Mutating a nanobody against bacterial guanylate kinase

The starting design was a nanobody that sat on bacterial guanylate kinase through its CDR2 and CDR3 loops.

Target sequence: MAERVEGAEAVSSRADGAEQVEAAPADDVARSVASGEEPPTGELFIISAPSGAGKTTLIHRLLRGDMPDLAFSVSHTTRRPRADEVDGVDYHFVDRATFEASIERGEFLEWAEVHGNLYGTSLREVRPRLESGQDVLLDIDVQGGERVMAEQRDPATSTLGARVHSIFVMPPSFGELEKRLRQRNQDRREQIETRLEVSRWEMSRAEAYDYVIVNDDARYASSVLAAIIQDKRHRGERMRPRVSRILRDFQTA

Starting nanobody: EVQLVESGGGLVQPGGSLRLSCAASGFTISEYIMSWVRQAPGKGLEWIGRIFPLGKVQYNPSLESLVTISRDNSKNTLYLQMNSLRAEDTATYYCAREQISRYHGEFSLTMDVWGQGTTVTVSS

Structure prediction before any mutation:
Amino acid sequence: MAERVEGAEAVSSRADGAEQVEAAPADDVARSVASGEEPPTGELFIISAPSGAGKTTLIHRLLRGDMPDLAFSVSHTTRRPRADEVDGVDYHFVDRATFEASIERGEFLEWAEVHGNLYGTSLREVRPRLESGQDVLLDIDVQGGERVMAEQRDPATSTLGARVHSIFVMPPSFGELEKRLRQRNQDRREQIETRLEVSRWEMSRAEAYDYVIVNDDARYASSVLAAIIQDKRHRGERMRPRVSRILRDFQTA
Amino acid sequence: EVQLVESGGGLVQPGGSLRLSCAASGFTISEYIMSWVRQAPGKGLEWIGRIFPLGKVQYNPSLESLVTISRDNSKNTLYLQMNSLRAEDTATYYCAREQISRYHGEFSLTMDVWGQGTTVTVSS
């Protein structure tokens, strides 16, 4: 079952028994627990990195670790599926007219066009999961990530109503990134230089992110990514409904 | 509103020099890749070069010895300096903002905002 961490103040809970609690100091704790019946809202984790930083490997390791109540967002695309791709699993494959209509209706959290195909993250992929208490992991480029942070952290423009956390994956050095890009056996040097300058700019934006992970050792870096998510899951305010439930059990037992 | 306005074009003699300006409004040019592009009469678009957010410039190799791209971030203005101009440099010169688009390891640069252009004529 997905876990949501929201709740204003005191502590919300199931309707069982705790509604009988009066407003004395000890009763204030029990009453706050009872009023926290709504499940907490899940939270959004966006991850950005320059090309070649190994972000995909870290995400794959995290997802194989089977962390509960964590979903990876499945994107929509207008690109045709490849032979080994499955609709609803790798992407939601849609035609361009459908995608564009969804844009006009404001149904995307973010979208982009790459090589003549549209890609995006729908609100339907994200919002219901957050509302059910799942955390959602979103792989997004720096420009999209900063846009999502700005929009979703401002109550006036937020479409999700959920906390957003941002994580930047850094290569161990620019020299290592450069080495990997040059080793891809490409003859078009101006494209490599363009990728390097884009990557340099992306790395300069790391300070805008809540967290930075240096991907020197993928096992350790993946463990740091998991730790960031677990840290946010165990904040007192996010655990309030669970604590409320435990306190109610003591009062009724 | 996002806008780019070029200026500085005109008539110049062969061998002369000219500096074009591109004033940007509605965004900060140092946060984007900015490009110069030209179109000679009856010809297609020819990319001249771009300046990256951190200041590095990349040129079309065939034009590199003739042009210099710079910017003044305090004036939010992009510049193209052209020297030793020839008749074949007669063209309309545009500045453009480039947008980075990325998804799952793919990326592209797309020119999403264009100026109206300024015309340079090189003739005696």

Numbering is sequential along each chain, with no antibody scheme. In CDR2, Phe52, Pro53 and Leu54 lay along the target helix spanning Thr194 to Trp201, and Lys56 formed a salt bridge with target Glu197. In CDR3, Ile100 and Phe107 met the same helix, Arg102 paired with target Glu202, and Tyr103 nestled among target Ser75, Tyr91 and Tyr119. The structures, and every call on whether a mutation strengthened, weakened or maintained binding, were computed rather than measured. Each round mutated the working design, meaning the best nanobody so far.

1. Ile100 to Ser shrank a CDR3 side chain that rested on target Val198 and Trp201. The variant came out about level in silico and was not kept. Serine only grazed target Asp141, Gln143 and Val198, the pose shifted, and binder Lys56 lost its salt bridge. The contacts did not explain why these losses were tolerated.

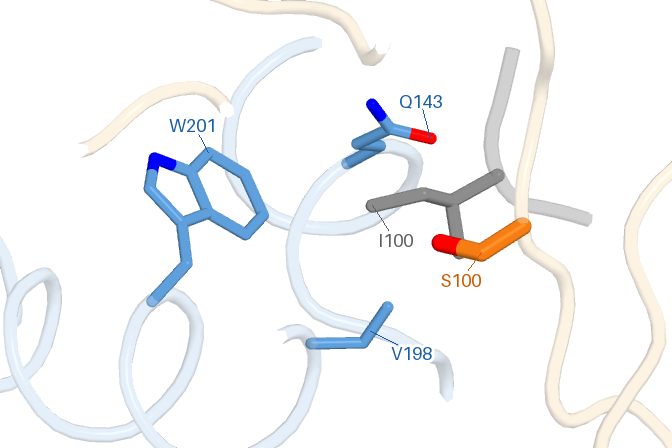
Ile100 to Ser, with the old side chain gray, the new one orange, and target Gln143, Val198 and Trp201 blue. Only one of the repeated predictions is pictured each time, with dashes for its possible hydrogen bonds; only those that persist from model to model count as bonds in the text.

2. Ser108 to Glu lengthened a CDR3 residue that brushed target Glu113, Val114 and His115. It outperformed the start in silico and became the working design. Glutamate lay against His115 and hydrogen-bonded to its backbone. In the shifted pose, binder Tyr103 gained contacts with target Glu110 and Thr121, and binder His104 bonded to target Asp139. A longer hydrogen-bond acceptor probably anchored the loop better.

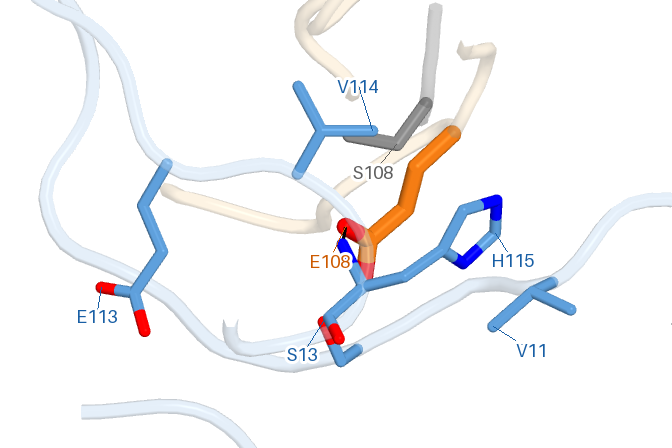
Ser108 to Glu beside target Glu113, Val114 and His115, with the old binder laid onto the new pose.

3. Glu108 to His put a ring in place of the carboxylate bonded to target His115. This was expected to hurt badly, so glutamate stayed. No reliable pose emerged, perhaps because the stiffer, mostly neutral imidazole could not reproduce that backbone bond.

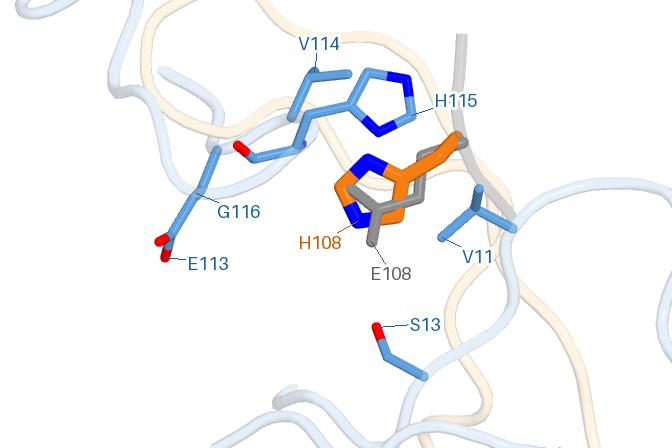
Glu108 to His, overlaid on the earlier pose near target Glu113 through Gly116.

4. Phe52 to Asp came with Glu98 to Arg. The phenylalanine had covered target Thr194 and Glu197, while Glu98 in CDR3 had no lasting target contact. The pair underperformed severely in silico and was dropped, with no dependable pose. An acid facing Glu197 may have been repelled, but the charge reversal at 98 could also have been responsible.

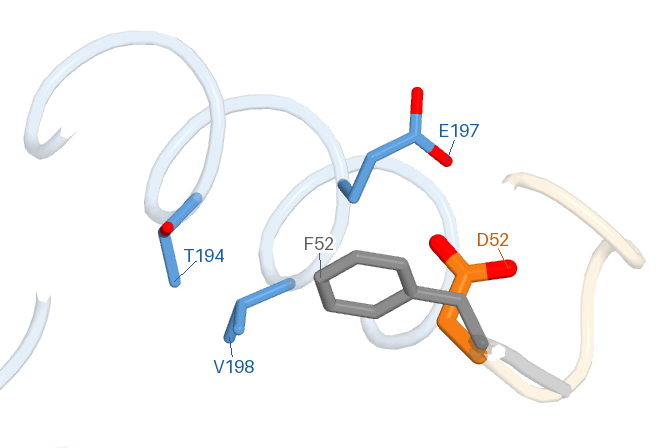
Phe52 to Asp, overlaid on the earlier pose near target Thr194, Glu197 and Val198.

5. Arg50 to Thr and Glu98 to Tyr removed two charges. Arg50 in CDR2 had only skimmed target Thr194, and Glu98 had no steady partner on the target. Together they were expected to hurt greatly and were discarded. The nanobody could not be placed with confidence. Either residue might have supported the loops from within, though neither was tested alone.

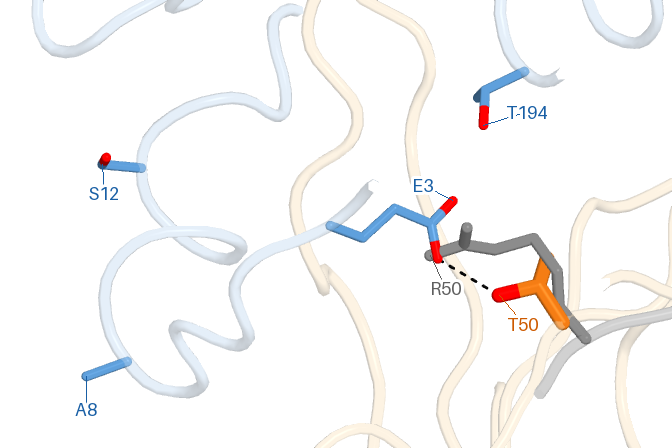
Arg50 to Thr, with target Glu3, Ala8, Ser12 and Thr194.

6. Leu54 to Trp enlarged a residue leaning on target Arg200, and Asp112 to Leu changed a CDR3 residue with no stable target contact. The variant underperformed in silico and was set aside. Tryptophan spread over target Glu197, Arg200 and Trp201, hydrogen-bonding to Glu197, while the new leucine met target Ala15. However, binder Phe52, Gln99 and Tyr103 each lost a contact, which may have outweighed the gains.

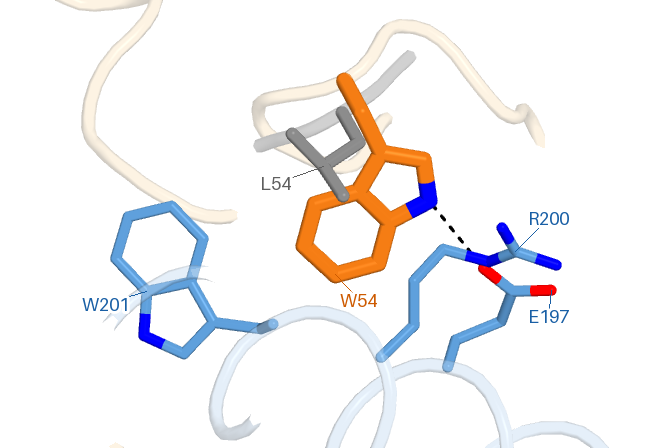
Leu54 to Trp, with target Glu197, Arg200 and Trp201.

7. Gln99 to Leu replaced a CDR3 amide hydrogen-bonded to target Gln143. Predicted binding hardly moved, and the working design stood. Leucine found no steady contact, and binder Tyr103 came off target Tyr91, suggesting that neither lost interaction was essential.

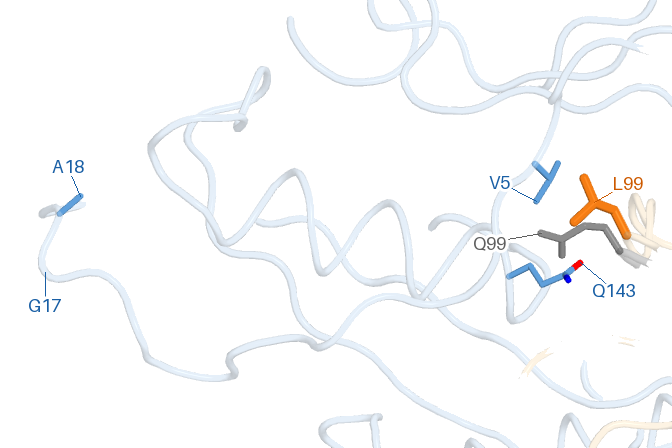
Gln99 to Leu, with target Val5, Gly17, Ala18 and Gln143.

8. Ile33 to Thr in CDR1 was combined with Leu109 to Ile in CDR3. Both old residues had lightly touched target Val198, and Leu109 also target Thr194. In silico, the pair underperformed by a wide margin and was rejected. There was no trustworthy pose to inspect. Such faint contacts hardly explained the drop, so altered packing within the nanobody was one possibility.

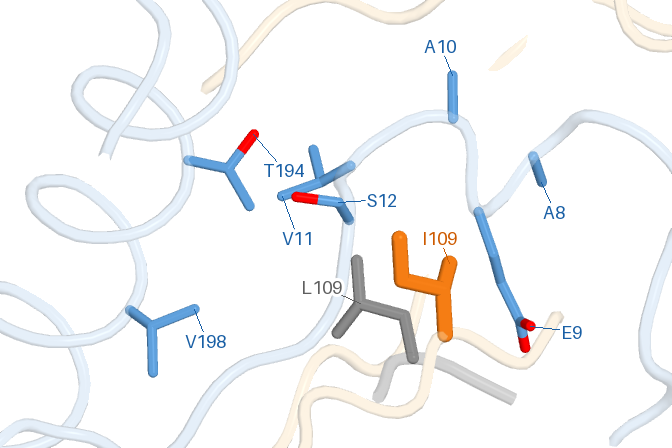
Leu109 to Ile, with target Ala8 through Ser12, Thr194 and Val198.

9. Leu109 to Phe, made alone, enlarged the side chain that grazed target Thr194 and Val198. The mutation was expected to hurt substantially, so leucine remained. The complex had no convincing pose, possibly because this spot lacked room for an aromatic ring.

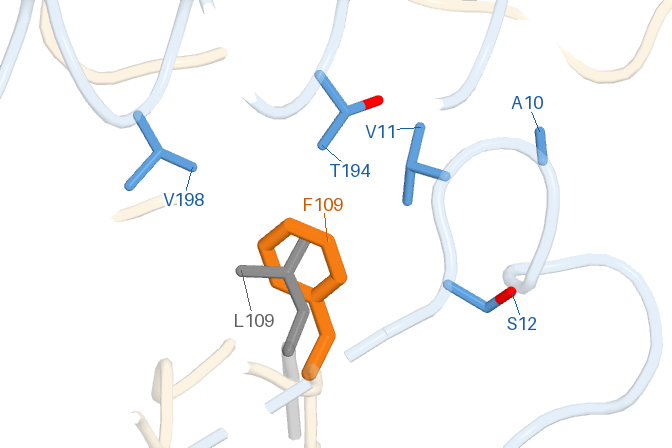
Leu109 to Phe, with target Ala10 through Ser12, Thr194 and Val198.

10. Gln58 to Ser shortened a CDR2 residue hydrogen-bonded to target Thr194. The computed result was roughly a tie, and glutamine was retained. Serine made no lasting contact. As the pose moved, binder Leu109 settled onto Thr194, which may have offset that loss and others at binder Gln99 and Tyr103.

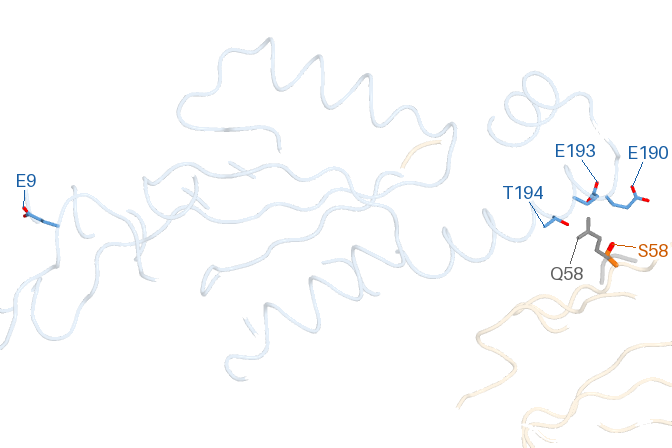
Gln58 to Ser, with target Glu190, Glu193 and Thr194.

11. Glu108 to Leu made the partner of target His115 purely hydrophobic. It underperformed heavily in silico and was not adopted. No reliable pose was found. Leucine's side chain cannot hydrogen-bond, which fitted the idea that this site preferred a flexible polar acceptor to bulk alone.

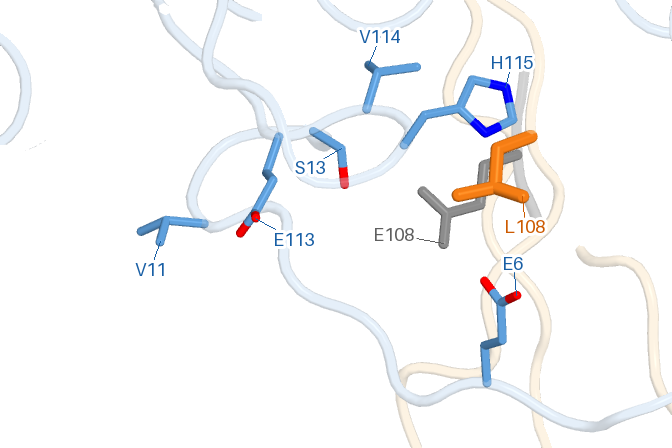
Glu108 to Leu, with target Glu113, Val114 and His115.

12. Pro53 to Ser was paired with Phe107 to Trp. Proline had rested on target Trp201, while phenylalanine lay against target Thr194, Arg195 and Val198 and bonded through its backbone to target His115. Expected to hurt considerably, the pair was dropped. No pose could be assigned confidently. Tryptophan may have been too large, or serine may have loosened CDR2.

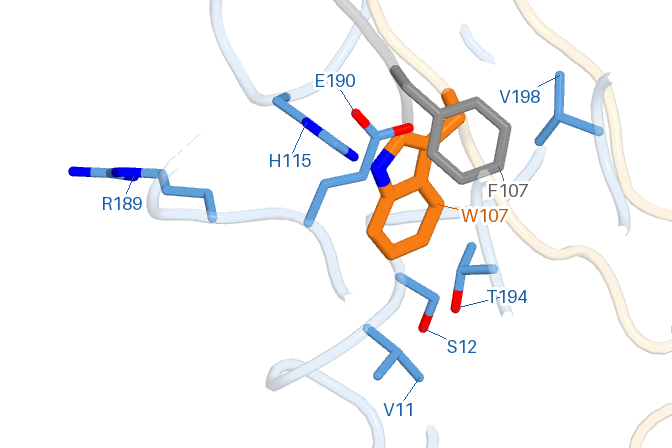
Phe107 to Trp, with target His115, Glu190, Thr194 and Val198.

13. Gln99 to Lys put a positive charge where the amide had bonded to target Gln143. This was expected to help, and it entered the working design. Lysine held no steady target contact, the pose shifted, and binder Tyr103 and His104 each lost an interaction. The contacts left the gain unexplained. Since leucine had made little difference here, longer-range attraction to this acidic site was plausible.

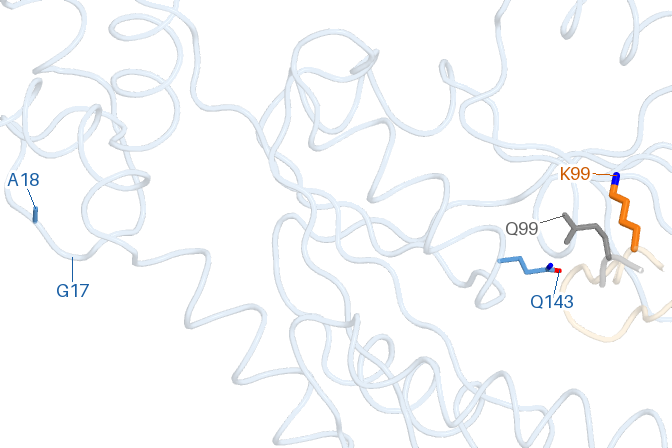
Gln99 to Lys, with target Gly17, Ala18 and Gln143.

14. Arg102 to Tyr changed the residue that lay against target Asp141 and formed a salt bridge with target Glu202. The variant underperformed sharply in silico, so arginine stayed. Tyrosine still touched both acids but offered Glu202 only a hydrogen bond, and binder Tyr103 and Glu106 lost contacts as the pose moved. Those two carboxylates probably called for a positive charge.

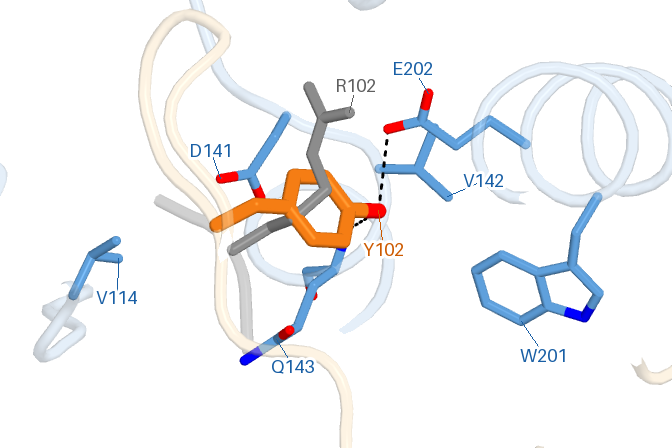
Arg102 to Tyr near target Asp141, Trp201 and Glu202, with the old binder laid onto the new pose.

15. Pro53 to Tyr introduced an aromatic ring where proline met target Trp201. It was expected to hurt and was left out. Tyrosine reached Trp201 too, but in the shifted pose binder Leu54 and Ile100 came off that residue, and binder Arg102 lost its packing against target Glu202. The ring may have pushed its neighbors away.

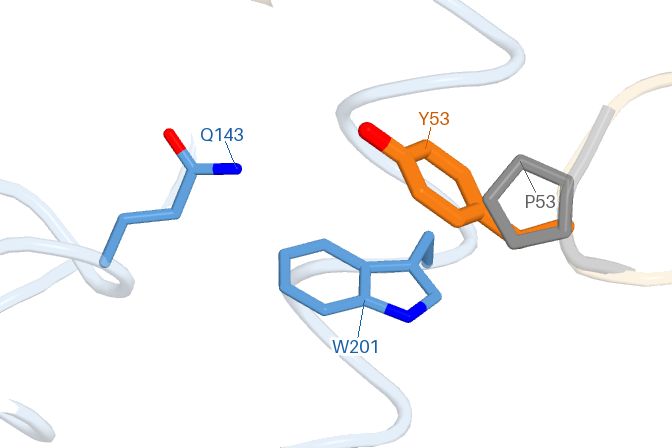
Pro53 to Tyr, with target Gln143 and Trp201.

16. Pro53 to Gln came with Ser101 to Asn. Proline had sat on target Trp201, and Ser101 in CDR3 now only brushed target Glu113 and Val114. The pair outperformed the working design in silico, and both mutations were carried forward. Glutamine kept the Trp201 contact, while asparagine and binder Glu108 both packed against Val114. A snugger fit along that strand may have helped, but neither mutation could be credited alone.

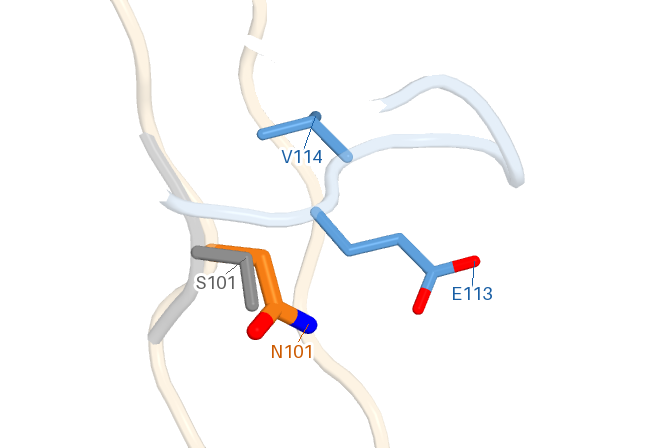
Ser101 to Asn, with target Glu113 and Val114.

17. Gln53 to Met altered the residue on target Trp201, and Gly105 to Asp added an acid at a CDR3 position without steady target contact. The variant performed about equally in silico, leaving the working design unchanged. Methionine stayed on Trp201, aspartate grazed target Arg195, and binder Ile100 lost its backbone bond to target Gln143. An amide at 53 was apparently not required.

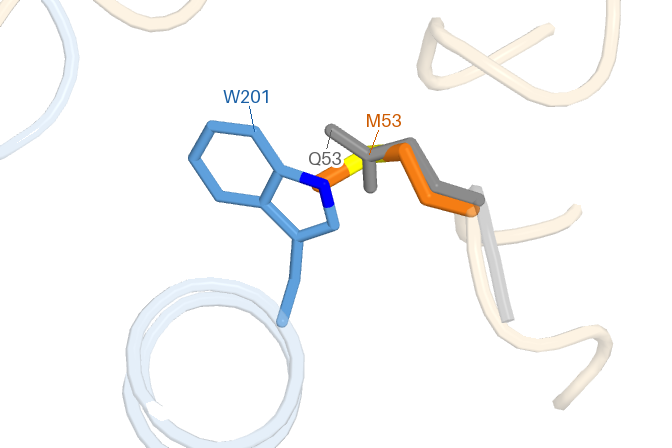
Gln53 to Met, with target Trp201.

The best design overall came from round 16 and carried Pro53 to Gln, Gln99 to Lys, Ser101 to Asn and Ser108 to Glu. It far outperformed the start in silico, with a confidently predicted interface.

Final nanobody: EVQLVESGGGLVQPGGSLRLSCAASGFTISEYIMSWVRQAPGKGLEWIGRIFQLGKVQYNPSLESLVTISRDNSKNTLYLQMNSLRAEDTATYYCAREKINRYHGEFELTMDVWGQGTTVTVSS

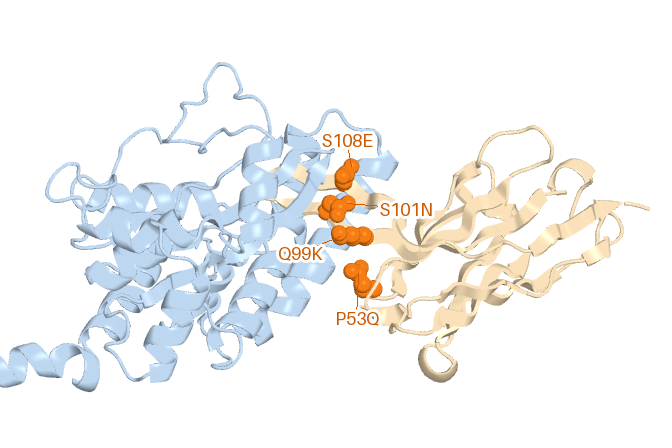
The final complex, with the target pale blue, the binder pale orange, and side chains that differ from the start as orange spheres.

The predictions favored a binder that held both the target's helix and its strand around His115. The clearest preferences were in CDR3: a positive arginine at 102 beside target Asp141 and Glu202, and glutamate at 108 against the target His115 backbone. Lysine was favored at 99 despite lacking a steady contact. Binder Phe52, Leu54 and Phe107 supplied hydrophobic packing along the helix, though each was changed only alongside another mutation, and Tyr103, never varied, hydrogen-bonded to target Ser75, Glu110 and Thr121. Proline, glutamine or methionine at 53 suited target Trp201, the latter two tested only with Asn101 in the binder, while 58 and 100 tolerated serine.

The predictions argued against aromatic replacements at binder positions 53, 102 and 109, and against histidine or leucine at 108. They also suggested caution at 33, 50 and 98, where paired mutations fared very poorly although the original residues had little or no contact with the target.